Designing a nanobody against a TfoX-like protein

The target is a TfoX-like protein from Solirubrobacter.

Target sequence: MAYDERVAERVRELIAVRPDVVEKRMFGGLGWMLRGNMAVGAMSTGGLLVRVEPEEVEALIREPHVGTFGREGSKPMKGFVVVEPDGLSEAEFADWVDRGCDRALSLPAK

Starting nanobody, numbered sequentially along the chain: QVQLVESGGGLVRTGGSLRLSCAASGSPNIIYEAKWYRQAPGLQREWIATIDIDGRTEYASSVEGRFTGSRENEETVYLYLNNLEPEDTAVYYCEVQFLLSVRRYWGQGTQVTVSS

Folding the sequences together gives this model.
Amino acid sequence: MAYDERVAERVRELIAVRPDVVEKRMFGGLGWMLRGNMAVGAMSTGGLLVRVEPEEVEALIREPHVGTFGREGSKPMKGFVVVEPDGLSEAEFADWVDRGCDRALSLPAK
Amino acid sequence: QVQLVESGGGLVRTGGSLRLSCAASGSPNIIYEAKWYRQAPGLQREWIATIDIDGRTEYASSVEGRFTGSRENEETVYLYLNNLEPEDTAVYYCEVQFLLSVRRYWGQGTQVTVSS
Repeated sequence: MAYDERVAERVRELIAVRPDVVEKRMFGGLGWMLRGNMAVGAMSTGGLLVRVEPEEVEALIREPHVGTFGREGSKPMKGFVVVEPDGLSEAEFADWVDRGCDRALSLPAK
Repeated sequence: QVQLVESGGGLVRTGGSLRLSCAASGSPNIIYEAKWYRQAPGLQREWIATIDIDGRTEYASSVEGRFTGSRENEETVYLYLNNLEPEDTAVYYCEVQFLLSVRRYWGQGTQVTVSS
């Protein structure tokens, strides 16, 4: 298993105050789960996967540093976006992590 | 390393049923999307079903009503094949996209043979 260690460390620093988050190694990267639902993930390709409202994806991929999950030209993933951490301020990165966590907490526990 | 394996194929009579499964081994994983395809001798590979992360399904018209895709859990999906006919004879393939990977992975296939 591989994941971007720098992205993972940034996430860990932000989620340290959340006692209910579970870190899970898996194929493709490192995920942070809230009640069994992935909130965010550090991908082996260096991006941050962020869980979002499915209807928000089309708007969010227009923002700086945000793209679709998958190969260019592929159908966007429902409910997820990939955020490129390069060029984000610490506050912007934290906001993305909080968005993913808030979304995961809005889902039924698994 | 992860290896995607289809299973559950075999020989069955017309009108019979089989359950195919698709699971990854080697590492913990979450399947974001699984697609089922089949390929009969001499024909092109045909999409037949999609199962998304929420368990929602879509089907090709050729199998709708007879085949049912489902998600057992985050790591395993099934395809239930009902009312099988000789024309359903094919190698059945699972293609998956894992939640944290941008790549798609194929299994080696499982043979389904439907006899008269």

All structures and binding outcomes here are computed predictions, not measurements.

1. Binder I30 rests against target M26, V102 against target F69 and G70, and Y105 against target F27. Is the effect of I30→V, V102→Q and Y105→F on affinity positive, negative, or null? Prediction: Null, so the starting design stays. Q102 adds contacts with target R71 and M77, including a hydrogen bond to the R71 backbone. V30 also reaches target M33 and M38, and F105 keeps target F27. However, binder P28 and F98 lose their hold on that ring's residue, which may offset the gains.

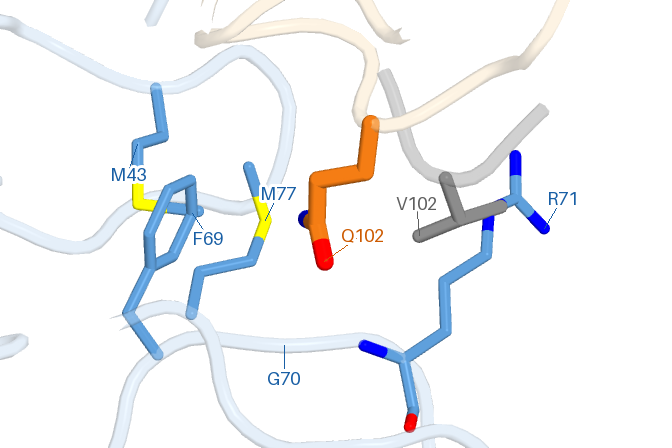
V102→Q near target F69, G70, R71 and M77, with the old binder laid onto the new pose (old side chain gray, new orange, target blue). The close-ups each come from a single predicted structure, whose polar contacts are dashed; some don't hold up in repeat predictions, and the text doesn't count them.

2. Binder N29, in CDR1, only grazes target M26 and F27, while Y105, in CDR3, lies against target F27. How do N29→S and Y105→M affect complex formation? Prediction: It is favoured, and both substitutions are kept. S29 and M105 make only light contact, and target F69 trades binder V102 for L99. These changes do not clearly explain the gain.

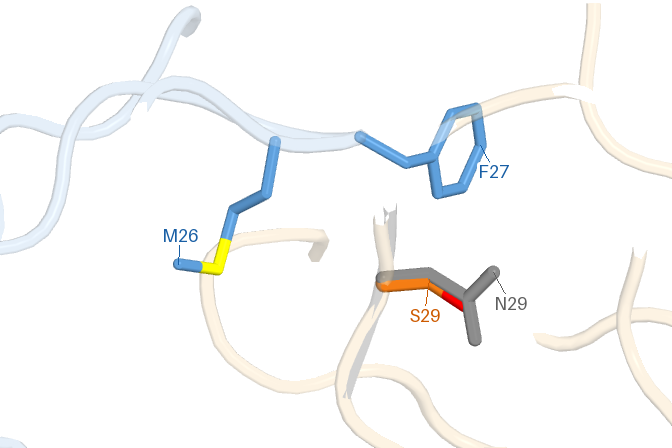
N29→S beside target M26 and F27.

3. Binder Y32 contacts target F69, M77 and F80 and hydrogen-bonds to the target K78 backbone. Binder R56 has no steady partner, and M105 brushes target F27. How would you characterise the effect of Y32→F, R56→N and M105→Y on binding? Prediction: Neutral, and none is kept. F32 meets target F69, K78 and F80 without the hydrogen bond, Y105 leans on target F27, and N56 stays free. New salt bridges to target R51 and R71 may balance the lost bond.

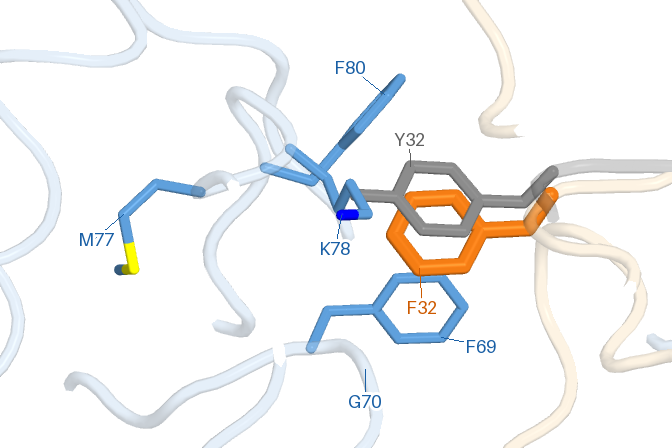
Y32→F among target F69, M77, K78 and F80.

4. Binder Y32 retains those contacts, and D52, in CDR2, just reaches target K78. Do Y32→W and D52→N weaken or strengthen the binder's grip? Prediction: They weaken it and are dropped. W32 lies against target F69, G70 and M77, N52 has no steady contact, and target F80 loses both binder residue 32 and I53. The larger ring may fit poorly, though the lost charge could also matter.

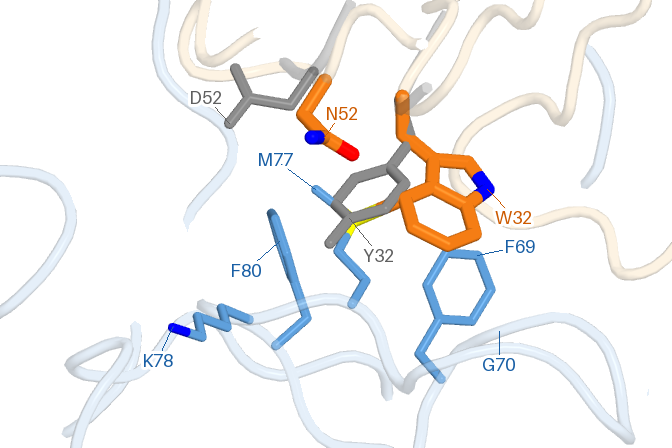
Y32→W and D52→N near target F69, M77, K78 and F80.

5. Binder E58, in CDR2, has no steady target contact. Is the effect of E58→K on affinity positive, negative, or null? Prediction: Positive, making this the best design so far. K58 also lacks a steady partner, but binder D54 gains a salt bridge to target K78 and binder V102 meets target T45, while some packing on target F69, M77 and F80 is lost. The charge reversal probably acts indirectly.

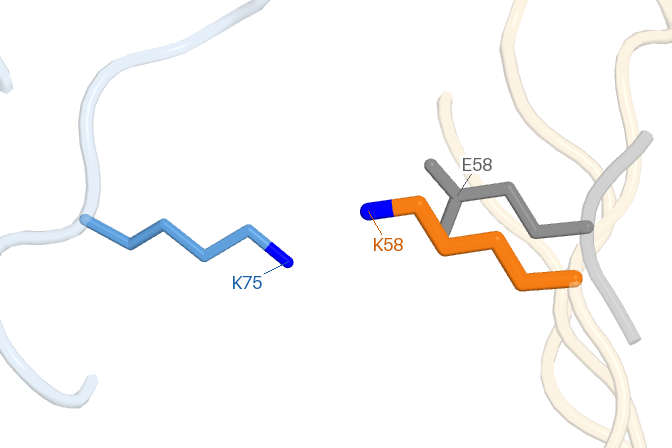
E58→K with target K75.

6. Binder Y32 now touches target M77 and hydrogen-bonds to the target K78 backbone, while binder M105 rests on target F27. What do Y32→F and M105→Y do to complex formation? Prediction: It is strongly disfavoured, and both are dropped. F32 contacts target F69, M77 and F80, and Y105 keeps target F27. Target K78 loses the hydrogen bond and its salt bridges to binder D52 and D54, a plausible cost. The same pair is tolerated in variant 3, so context appears to matter.

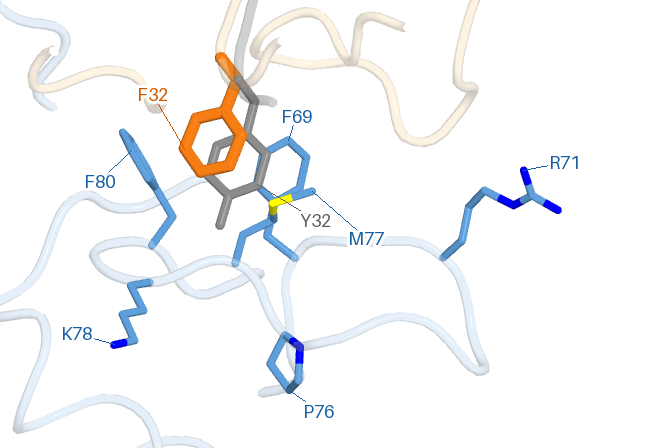
Y32→F near target F69, M77, K78 and F80.

7. Binder I30 touches target M26, Y32 engages target M77 and K78, and binder R104 has no steady partner. How would you characterise the effect of I30→E, Y32→F and R104→F on binding? Prediction: Favourable, and all three are carried forward. E30 forms a salt bridge with target K110, F32 sits against target F69, K78 and F80, and F104 lies against target R71. Binder E33 replaces D52 and D54 as the salt-bridge partner of target K78, and binder E95 pairs with target R71. Matching these basic residues with acids and aromatic rings probably helps, though no single substitution can be credited.

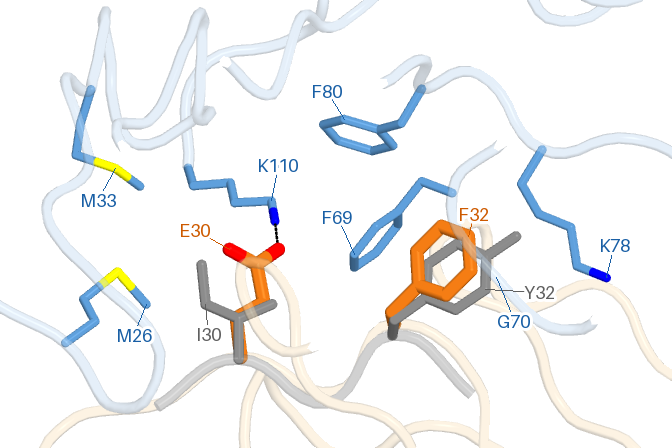
Y32→F and I30→E with target M26, F69, K78, F80 and K110.

8. Binder K35 sits near the like-charged target R71, Q97 touches target F69, and L100 nestles among target M26, G28, G29, L30, M38, G41 and L49. Do K35→R, Q97→N and L100→Y loosen or tighten the grip? Prediction: They loosen it greatly and are discarded. The binder can no longer be placed reliably. Tyrosine may be too bulky for the leucine's pocket, but the other substitutions could contribute.

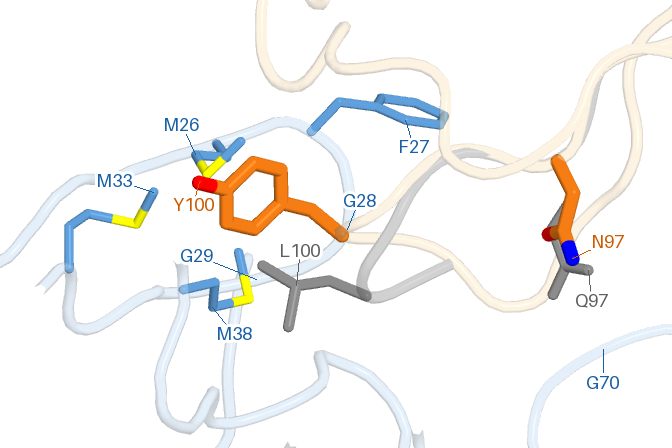
L100→Y and Q97→N laid onto the earlier design's pose, near target M26, G28, G29, M38 and G70.

9. Binder E95, at the base of CDR3, forms a salt bridge with target R71. Is the effect of E95→P on affinity positive, negative, or null? Prediction: Strongly negative, so E95 stays. No dependable bound arrangement emerges. Proline removes both the charge and a backbone hydrogen-bond donor, so it may distort the loop's support as well as break the bridge.

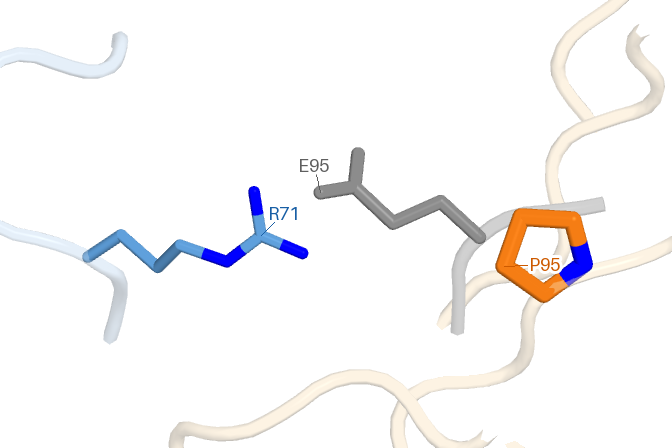
E95→P beside target R71.

10. In CDR3, binder L99 contacts target M38, L49 and F80, and S101 touches target F27. How does complex formation respond to L99→N and S101→R? Prediction: It is heavily disfavoured, and neither is kept. The binder's position becomes uncertain. A polar amide probably suits the hydrophobic patch poorly, and the long arginine may crowd target F27.

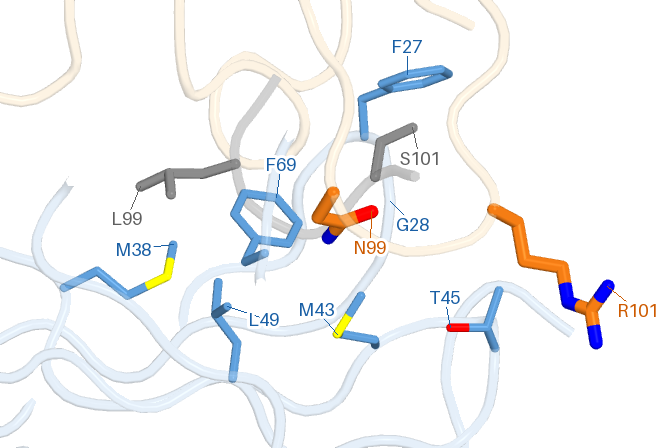
L99→N and S101→R laid onto the earlier design's pose, near target F27, M38 and L49.

11. Binder V102 skims target M43 and T45, and F104 lies against target R71. How would you describe the effect of V102→A and F104→D on binding? Prediction: Very unfavourable, so both are dropped. A102 has no steady contact, while D104 forms a salt bridge with target R71. Binder E33 switches to that arginine from target K78, which also loses binder F32 and D52. The extra charge pairs apparently cannot make up for the lost ring and the disengaged lysine.

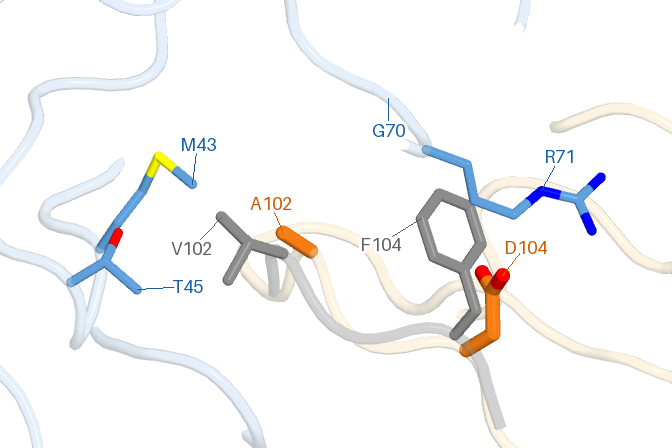
F104→D and V102→A with target M43, T45, G70 and R71.

12. Binder S29 lightly touches target M26 and F27, and binder F98 presses against target F27. Do S29→L and F98→V weaken or strengthen the grip? Prediction: They weaken it sharply and are not kept. The complex has no reliable structure to inspect. Losing the contact between aromatic rings is a likely cause, although the bulkier L29 may also interfere.

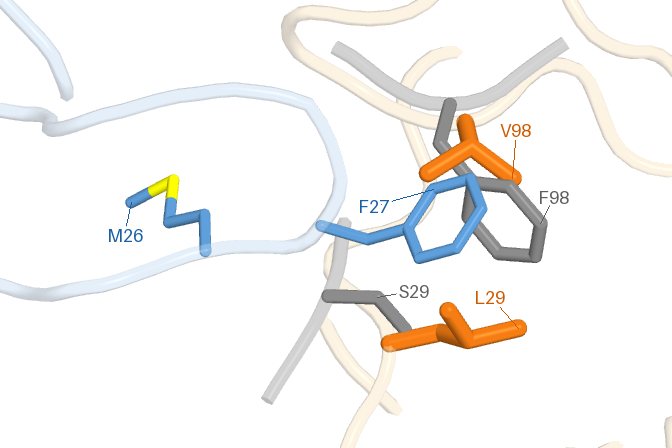
F98→V and S29→L beside target M26 and F27.

13. Binder P28, in CDR1, shares a backbone hydrogen bond with target F27. Is the effect of P28→Y on affinity positive, negative, or null? Prediction: Strongly negative, so proline stays. Y28 keeps the bond and adds contacts with target K24 and M26, but the salt bridges from binder E30 to target K110 and binder E33 to target K78 disappear. Proline may hold CDR1 in a shape that positions those acids.

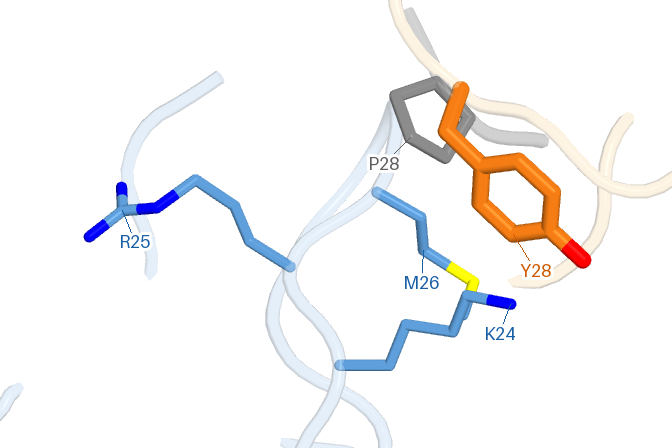
P28→Y near target K24, R25 and M26.

14. Binder L99 occupies the patch formed by target M38, L49 and F80. What does L99→R do to complex formation? Prediction: It is strongly disfavoured, and leucine stays. No trustworthy placement is found. This lone substitution shows the position's sensitivity, probably because burying a long, charged side chain among hydrophobic residues is costly.

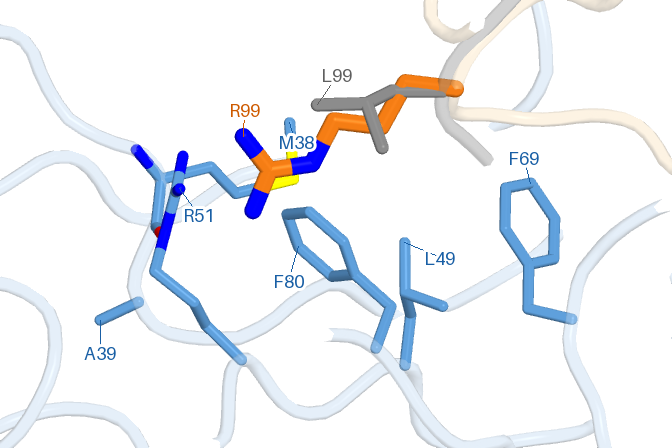
L99→R laid onto the earlier design's pose, near target M38, L49, R51 and F80.

15. Binder F32 contacts target F69, K78 and F80, D52 touches target K78, and Q97 touches target F69. How would you characterise the effect of F32→Q, D52→T and Q97→M on binding? Prediction: Very unfavourable, and all are discarded. Q32 meets target F69 and M77, T52 has no steady partner, and M97 shifts to target G70 and R71. Binder E33 releases target K78, and binder I53 leaves target F80. New contacts at target M26 and F27 seem unable to compensate.

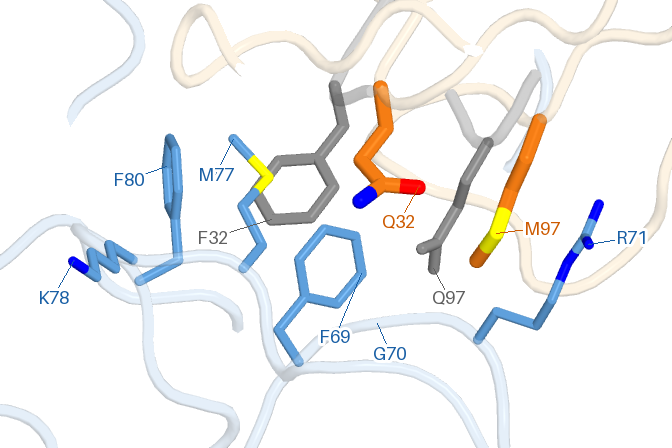
F32→Q and Q97→M among target F69, G70, R71, M77, K78 and F80.

16. Binder F98 rests against target F27. Does F98→S weaken or strengthen the grip? Prediction: It weakens it greatly, so F98 stays. The binder has no well-defined position on the target. Together with variant 12, this suggests that a small side chain cannot replace the ring, which may both cover target F27 and brace CDR3.

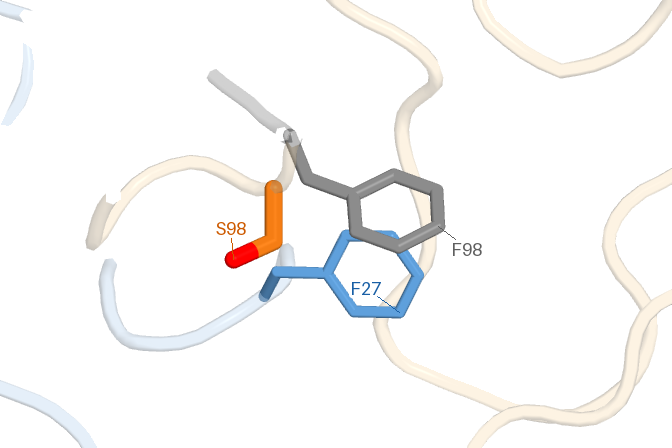
F98→S beside target F27.

17. Binder E95 pairs with target R71, and L99 contacts target M38, L49 and F80. Is the effect of E95→V and L99→I on affinity positive, negative, or null? Prediction: Strongly negative, and neither is kept. The bound arrangement is too uncertain to read. Losing the salt bridge would fit variant 9, but isoleucine's different branching could also disturb the hydrophobic fit.

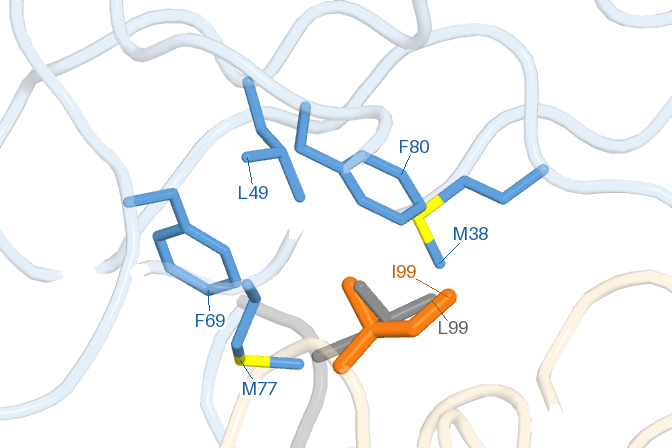
L99→I among target M38, L49, F69 and F80.

The best design overall is variant 7, predicted to bind far better than the start. It carries N29→S, I30→E, Y32→F, E58→K, R104→F and Y105→M.

Final sequence: QVQLVESGGGLVRTGGSLRLSCAASGSPSEIFEAKWYRQAPGLQREWIATIDIDGRTKYASSVEGRFTGSRENEETVYLYLNNLEPEDTAVYYCEVQFLLSVRFMWGQGTQVTVSS

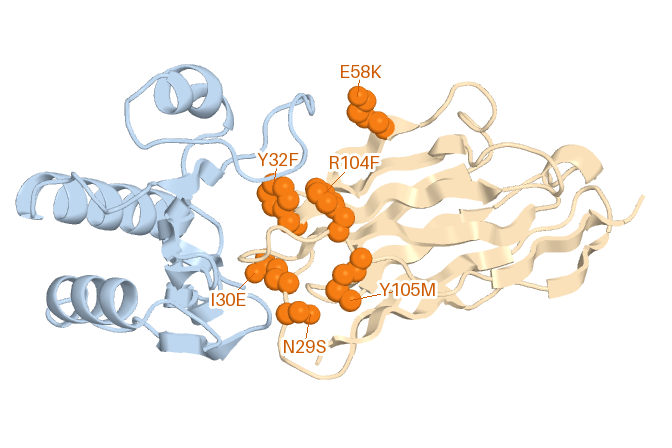
The final complex, with the target pale blue, the binder pale orange and side chains that differ from the start as orange spheres.

The predictions favour a hydrophobic CDR3 at the centre of the interface: binder F98 against target F27, L99 on target M38, L49 and F80, and L100 in the pocket beside target M26 and G29. An aromatic ring at binder 32 serves target F69, K78 and F80, although phenylalanine's merit over tyrosine depends on the accompanying substitutions.

Around this core, they favour acids facing the target's basic residues: binder E30 and E74 at target K110, binder E33 at target K78, and binder E95, alongside the F104 ring, at target R71. Proline is preferred to tyrosine at binder 28, and lysine to glutamate at binder 58, where it hydrogen-bonds to the target K75 backbone in the final model.

They argue against shrinking binder F98, putting charge at L99 or replacing E95 and, less certainly, against a polar residue at 99, a larger one at 100, or tryptophan or glutamine at 32. Added contacts alone are a poor guide, since variants that gain them while releasing target K78 are predicted to bind much worse.